Student: What surface does this 70-residue minibinder cover on bacterial 2-C-methyl-D-erythritol 2,4-cyclodiphosphate synthase?

The target is: MAVVKELPSHYRTGIGFDAHLFGPQRKLILGGVEIPYSQGLAGHSDGDVLLHAITDALLGALGLPDIGSQFPDSDSEYLNADSASLLRKIGKRVQTAGYHIANLDCIVVCDEPKLAPHATAIRSRIAGILGIETSRVGIKAKTTEGTFMAIPGKSITAFATVLLHQSQ

The starting binder is: MGLESGLALLKSYLEAARQENLNPAFIYKIAYRQFKQYLKEGEITKEEFKELMKKAKKELKEIKKEQKKR

The two are predicted to dock like this:
């Protein structure tokens, strides 16, 4: 008699999305790297849309609520925590849940400033935060090209996907 | 060691300064903030922080000279 096989649980995927408008008197931080620019992204945190998207992708891969739900009614905790520290915590939850990150891939839609000079530094920073090899982190910079994926010159949008593999 | 990560970051700041003709003093301040954060996190040592900042100062001084020749 054939044993009914349980659904595979060796791999899990997650997706994340975040977008913020530029605001005055803000530093531009993307992927945990401060980018030279005249403005940064507005919001209650450091405005790092890329790290936020990655964090949400990891949470989604674990079947957990997004960032906003993880810090309900505690805006001061969210405001005081930098995005790198939060990502570090969620990366540890991945390990505790019995998974490791197989790879992580990202798109950043940003008309200005140019992100190409910073791509290696951003990949290295994200890899360092998560304790994985830089080769496991992909990043692609795109412009709006006249579409509505981000408000041209006014916002930055980030997408992230992750693949988790069950640890032994 | 995070020195390789720090050098990659410095390279990106220097490239940005040249490509966008940015103020070297502004770039130096940004590099200082980022490397100070790396030091706080234990990504680099105190000696590596000093080395990175010395290199940043030297390279940005050269970029400033290049910008004046324009």
């Amino acid at each position: 008699m054939a044993v009914v096989k349980e659904l595979p649980s060796h791999y899990r995927t997650g997706i994340g999305f975040d977008a913020h408008l530029f605001g005055p008197q803000r530093k531009l931080i993307l992927g945990g790297v401060e980018i030279p620019y005249s403005q940064g992204l507005a919001g209650h945190s450091d405005g790092d849309v890329l790290l936020h998207a990655i964090t949400d992708a990891l949470l989604g891969a674990l079947g957990l609520p997004d960032i906003g739900s993880q810090f309900p009614d505690s805006d001061s905790e969210y405001l005081n925590a930098d995005s790198a520290s939060l990502l570090r915590k969620i990366g540890k939850r991945v390990q505790t849940a019995g998974y490791h990150i197989a790879n992580l891939d990202c798109i950043v839609v940003c008309d200005e400033p140019k992100l190409a000079p910073h791509a290696t530094a951003i990949r290295s920073r994200i890899a360092g935060i998560l304790g994985i090899e830089t080769s496991r982190v992909g990043i692609k910079a795109k412009t709006t090209e006249g579409t509505f994926m981000a408000i041209p010159g006014k916002s930055i949008t980030a997408f992230a996907t992750v693949l988790l593999h069950q640890s032994q | 060691m995070g020195l390789e990560s720090g050098l990659a970051l410095l390279k990106s700041y220097l490239e940005a300064a040249r490509q966008e003709n940015l103020n070297p003093a502004f770039i130096y301040k940004i590099a200082y903030r980022q490397f100070k954060q790396y030091l706080k996190e234990g990504e680099i040592t105190k000696e590596e922080f000093k080395e990175l900042m010395k290199k940043a100062k030297k390279e940005l001084k050269e970029i400033k000279k290049e910008q004046k020749k324009r």

Tutor: It covers a target loop running from Lys27 through Pro36, a helical patch from Pro117 to Arg125, and nearby Arg88, using its first two helices. Every structure and binding effect we discuss is computed, not measured.

Student: Each mutant is compared with its parent, the best design so far. What do the binder mutations I27W and R33Y do?

Tutor: Predicted affinity is much lower. In the parent, Ile27 rests on target Pro36 and Arg33 forms a salt bridge with target Glu34. Tyrosine lacks that positive charge and tryptophan may be too bulky, but the mutant has no reliable placement to inspect.

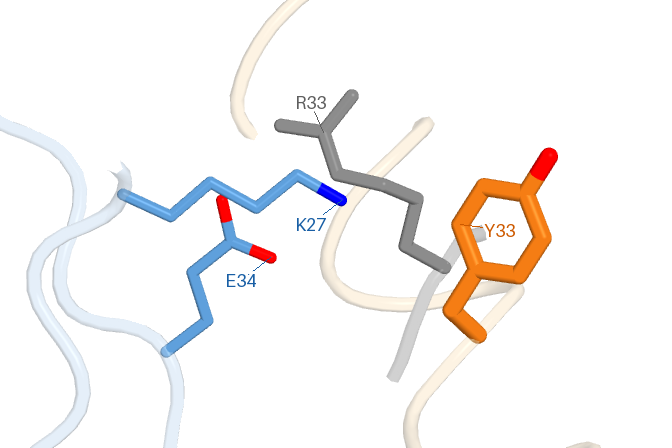
R33Y beside target Lys27 and Glu34, with the old side chain gray, the new one orange and target residues blue. The close-ups each come from a single predicted structure, whose polar contacts are dashed; the discussion ignores those that don't recur across predictions.

Student: What about E15I with F26Y?

Tutor: This mutant is predicted to bind more tightly and becomes the parent. Ile15 touches target Pro117, as glutamate did. Tyr26 keeps a ring against target Pro36 and adds a hydrogen bond to the backbone of target Tyr37. Binder Leu9 and Gln34 also gain contact with target Val33. Either mutation could be responsible.

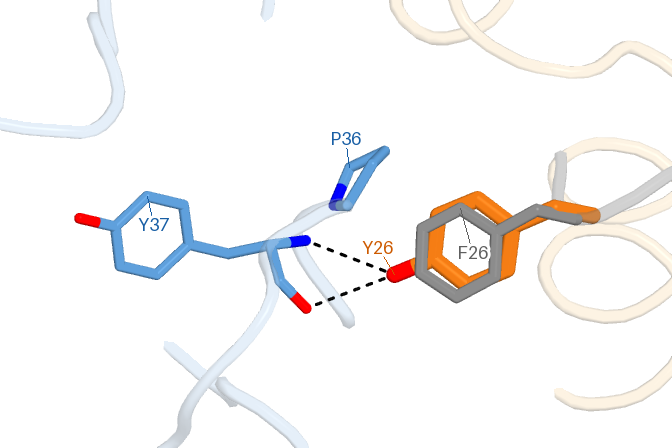
F26Y beside target Pro36 and Tyr37.

Student: And Y26E with I63V?

Tutor: Predicted affinity is about the same, so the parent stays. Glu26 gives up both tyrosine contacts, while position 63, in the third helix, has no lasting contact either way. This suggests that Tyr26's contacts are dispensable.

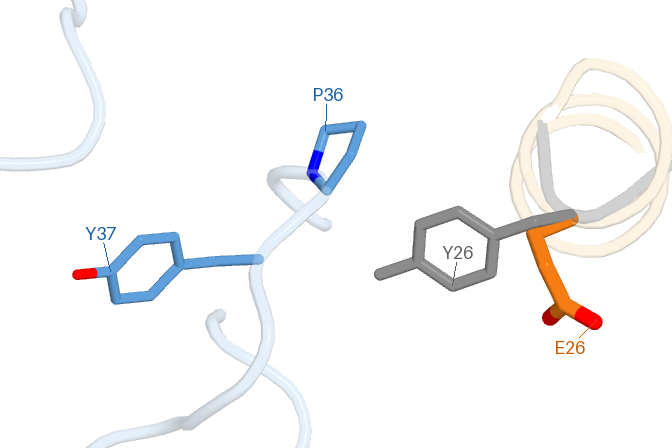
Y26E beside target Pro36 and Tyr37.

Student: How do R33P and E41G fare?

Tutor: The mutant is predicted to bind far more weakly, with no dependable bound arrangement. It removes Arg33's salt bridge to target Glu34 and Glu41's bridges to target Arg88 and Arg125. Proline and glycine may also destabilize the second helix.

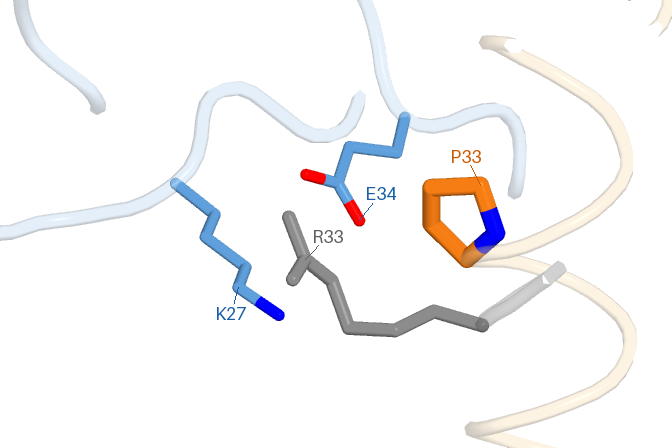
R33P near target Lys27 and Glu34.

Student: What happens with R33E and Q34N?

Tutor: Predicted affinity is far lower, and the binder's position is uncertain. Glu33 would face the like-charged target Glu34. Asparagine may also be too short for the hydrogen bond that binder Gln34 makes to that residue's backbone.

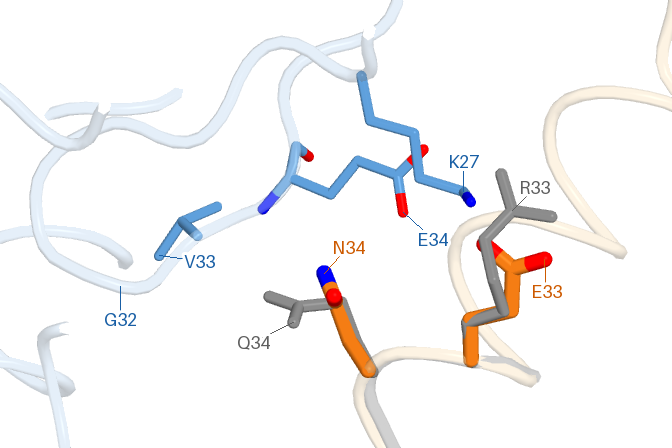
Q34N and R33E overlaid on the parent's pose, with target Lys27, Gly32, Val33 and Glu34.

Student: And Y38R with R70Q?

Tutor: Predicted affinity is higher, and both mutations carry forward. Arg38 lies against target Arg125, as tyrosine did, despite their matching charges. Binder Glu43 gains a salt bridge to Arg125, which may offset the repulsion, although binder Gln34 loses its hydrogen bond to target Glu34. Position 70 makes no persistent contact before or after.

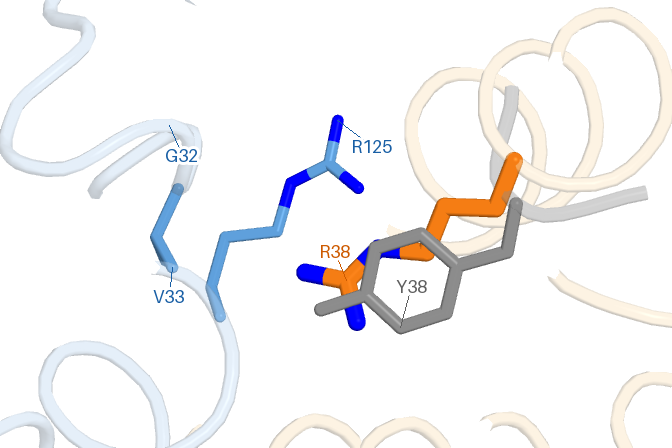
Y38R with target Gly32, Val33 and Arg125.

Student: What comes of S5V with R33Q?

Tutor: It is predicted to bind much more weakly and cannot be placed reliably. The parent's Ser5 only grazes target Ser124 and Arg125. Neutral glutamine cannot replace Arg33's salt bridge, a plausible cause, though valine may contribute.

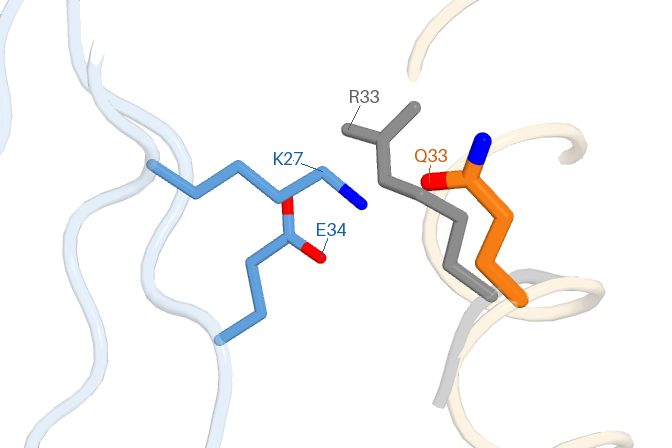
R33Q beside target Lys27 and Glu34.

Student: How about S12H and E41Y?

Tutor: Predicted affinity is much lower. His12 keeps serine's hydrogen bond to target His118 and adds packing. Tyr41 hydrogen-bonds to target Asp82 but forfeits the bridges to target Arg88 and Arg125. Binder Leu9 and Tyr13 lose packing too, so the new contacts apparently fail to compensate.

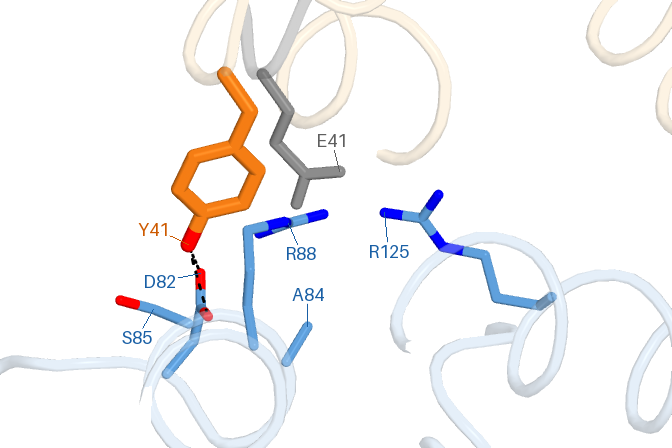
E41Y among target Asp82, Arg88 and Arg125.

Student: And S5L with R38W?

Tutor: This pair is predicted to bind far more weakly. Leu5 now sits against target Ser124 and Arg125, and Trp38 retains contact with Arg125. However, binder Leu22 and Gln34 lose packing on the target loop, so the added bulk may shift the binder.

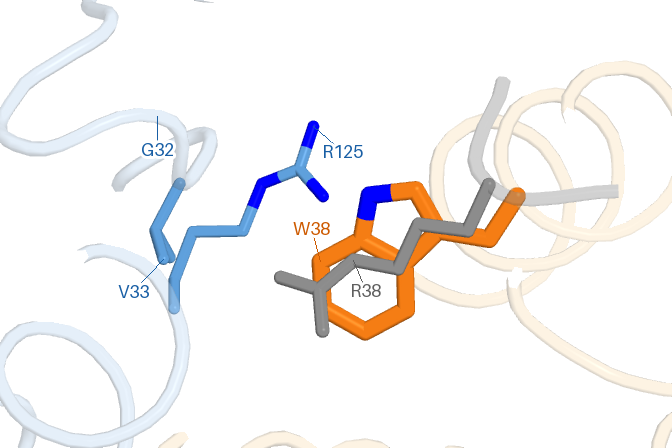
R38W with target Gly32, Val33 and Arg125.

Student: What do Y13L and I27L do?

Tutor: They leave predicted affinity much lower. Both leucines still touch target Pro36, but Leu13 lacks the hydroxyl for tyrosine's hydrogen bond to the backbone of target Glu34. Hydrophobic contact alone may be insufficient here, though the altered shape at 27 could also matter.

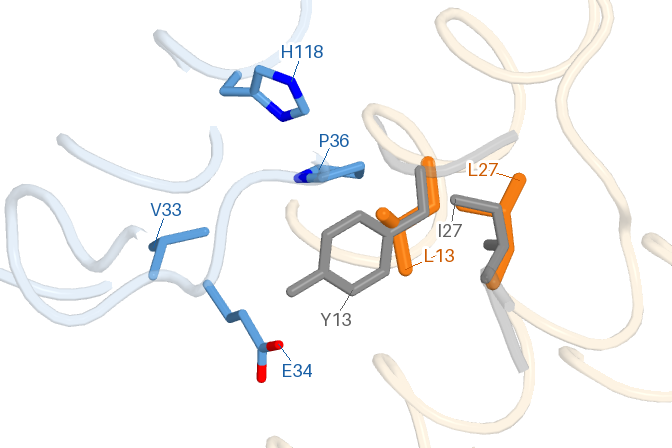
Y13L and I27L with target Val33, Glu34, Pro36 and His118.

Student: What about Y13H with R33K?

Tutor: Predicted affinity is lower. His13 preserves the backbone hydrogen bond and Lys33 the salt bridge, both to target Glu34, which may limit the damage. But Lys33 lacks arginine's packing against target Lys27, and binder Tyr26 loses its hold on target Pro36 and Tyr37.

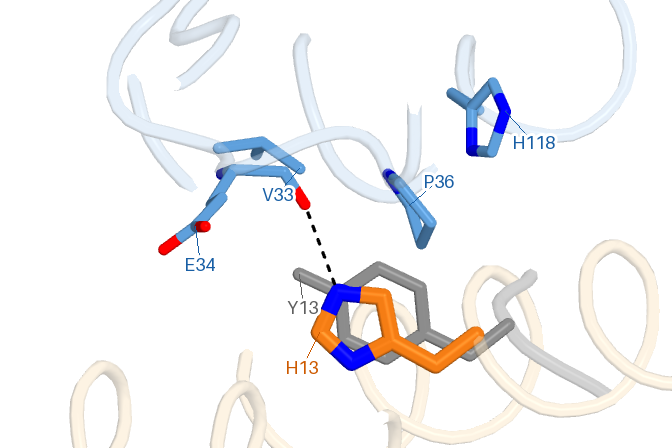
Y13H with target Val33, Glu34, Pro36 and His118.

Student: And L9Q with E41D?

Tutor: The mutant is predicted to bind more weakly. Gln9 still touches target Val33 and Ala121, but brings a polar group to nonpolar partners. Asp41 keeps the negative charge yet loses both arginine bridges, probably because it is one carbon shorter.

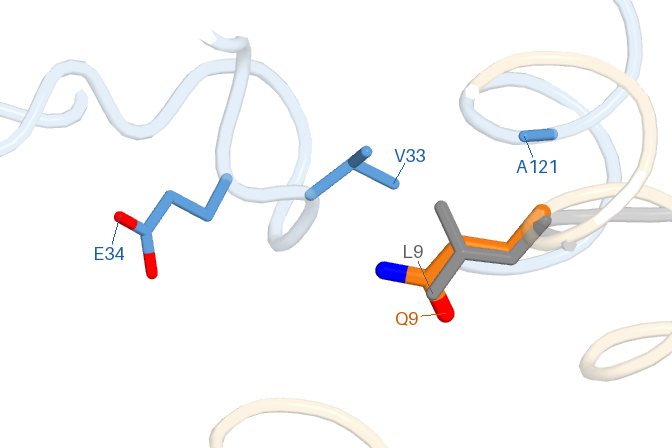
L9Q near target Val33, Glu34 and Ala121.

Student: How does E41L with E43N compare?

Tutor: Its predicted affinity is far lower. Leu41 merely brushes target Arg125, and Asn43 offers that residue a hydrogen bond in place of a salt bridge. Removing both acids likely leaves the target's arginines poorly matched.

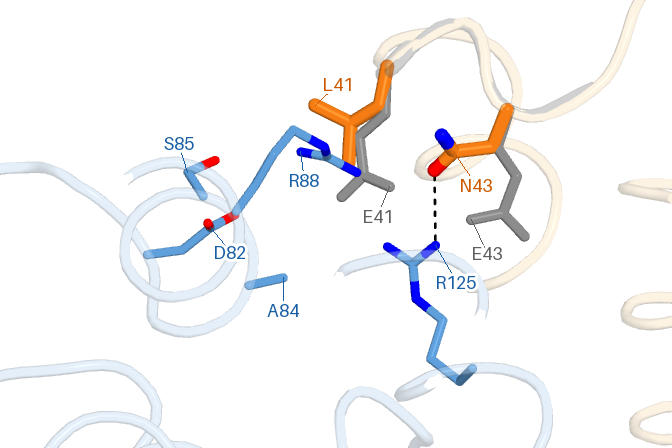
E41L and E43N near target Asp82, Arg88 and Arg125.

Student: What if E41D comes with Q34A?

Tutor: Then the binder is predicted to bind much more weakly. Asp41 bridges to target Arg125 but misses Arg88. Ala34 loses glutamine's hydrogen bond to the backbone of target Gly32 and its packing against target Val33 and Glu34, so two regions suffer together.

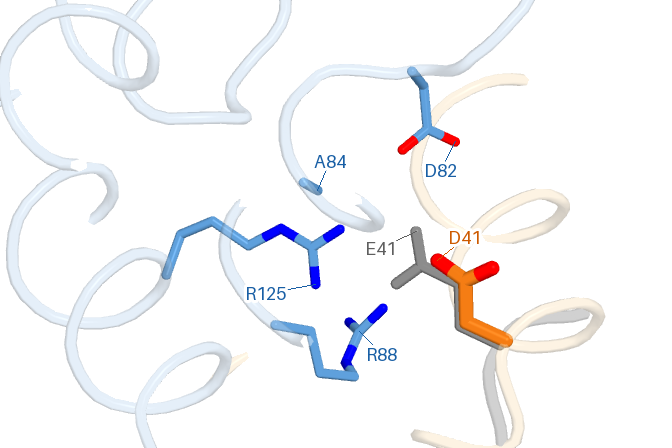
E41D with target Asp82, Ala84, Arg88 and Arg125.

Student: And I30E with E41Q?

Tutor: Predicted affinity is much lower, and no trustworthy complex emerges. Ile30 lies against target Glu34 and Pro36 in the parent, so an acid there would probably be repelled. Gln41 has glutamate's length without the charge needed for salt bridges.

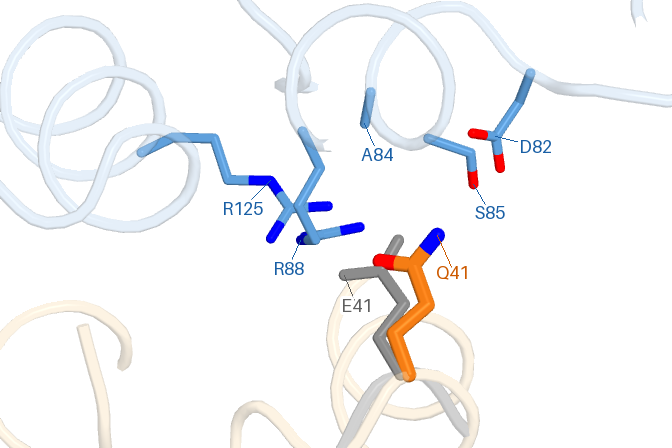
E41Q overlaid on the parent's pose, with target Asp82, Arg88 and Arg125.

Student: What happens with A8I and I30V?

Tutor: Predicted affinity is higher, making this the parent. Ala8 scarcely reaches target Thr120 and Ala121, whereas Ile8 settles against both, plausibly filling spare room. Val30 keeps contact with target Glu34 but lets go of Pro36, and binder Gln34 regains its hydrogen bond to Glu34's backbone. The two mutations' contributions cannot be separated.

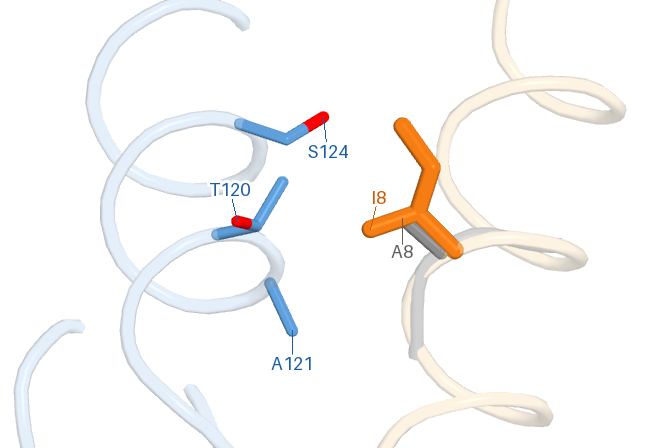
A8I beside target Thr120, Ala121 and Ser124.

Student: How about N23D and Q34M?

Tutor: That mutant is predicted to bind far more weakly. Binder position 23 has no stable contact in either form. Met34 lies against target Val33 and Glu34 but cannot reproduce glutamine's hydrogen bonds to the loop backbone, suggesting that the amide matters.

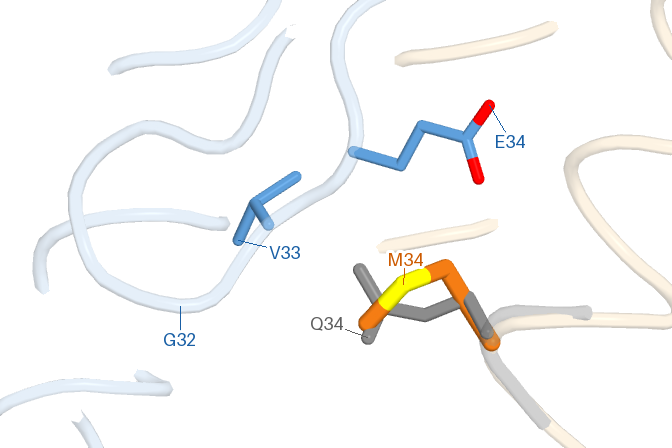
Q34M beside target Gly32, Val33 and Glu34.

Student: And S5L with Q34S?

Tutor: Predicted affinity is much lower. Leu5 trades this parent's hydrogen bond to target Ser124 for packing, and Ser34 seems too short to engage the target loop. Binder Ser12 also loses its hydrogen bond to target His118.

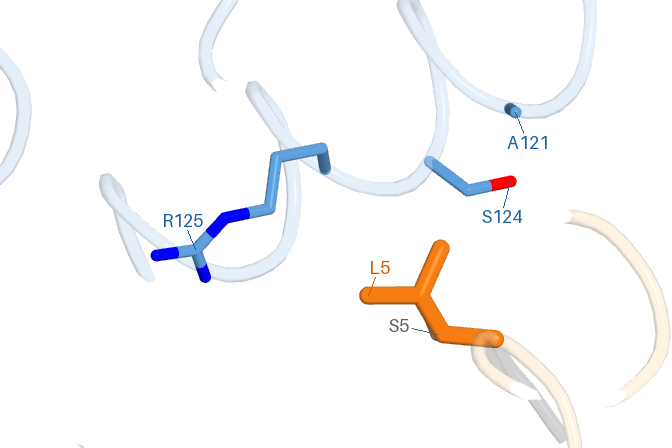
S5L near target Ala121, Ser124 and Arg125.

Student: Which design is best overall?

Tutor: The one carrying A8I, E15I, F26Y, I30V, Y38R and R70Q. It is predicted to bind much more tightly than the start, with a confidently modelled interface.

Its sequence is: MGLESGLILLKSYLIAARQENLNPAYIYKVAYRQFKQRLKEGEITKEEFKELMKKAKKELKEIKKEQKKQ

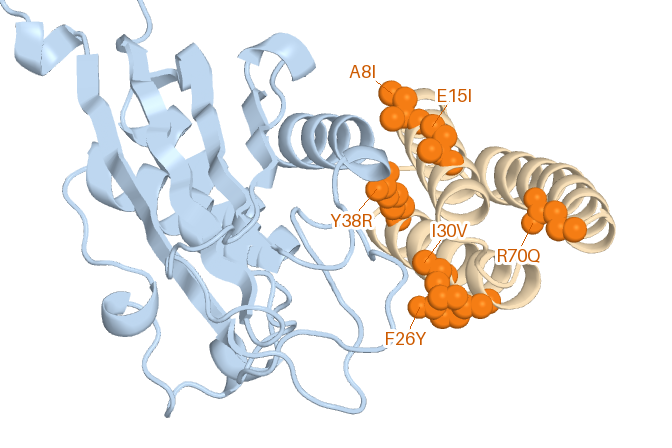
The final complex, with the target pale blue, the binder pale orange and side chains that differ from the start as orange spheres.

Student: So what does this target want from a binder?

Tutor: Along the target loop, the predictions favor binder Tyr13 and Gln34 hydrogen-bonding to the backbone, Arg33 pairing with target Glu34, and nonpolar side chains at 27 and 30. Opposite target Arg88 and Arg125, they favor an acid with glutamate's reach at 41, supported by binder Glu43, with Arg38 accommodated alongside. Against the helix bearing target His118, Ala121 and Ser124, they favor hydrophobic residues at 8 and 9, flanked by small hydrogen-bonding serines at 5 and 12.

Because the mutations come in pairs, each preference is an inference. Still, the predictions argue against removing the charge at binder position 33 or 41, shortening 34 or 41, placing an acid at 30, or exchanging a well-placed polar contact for bulk.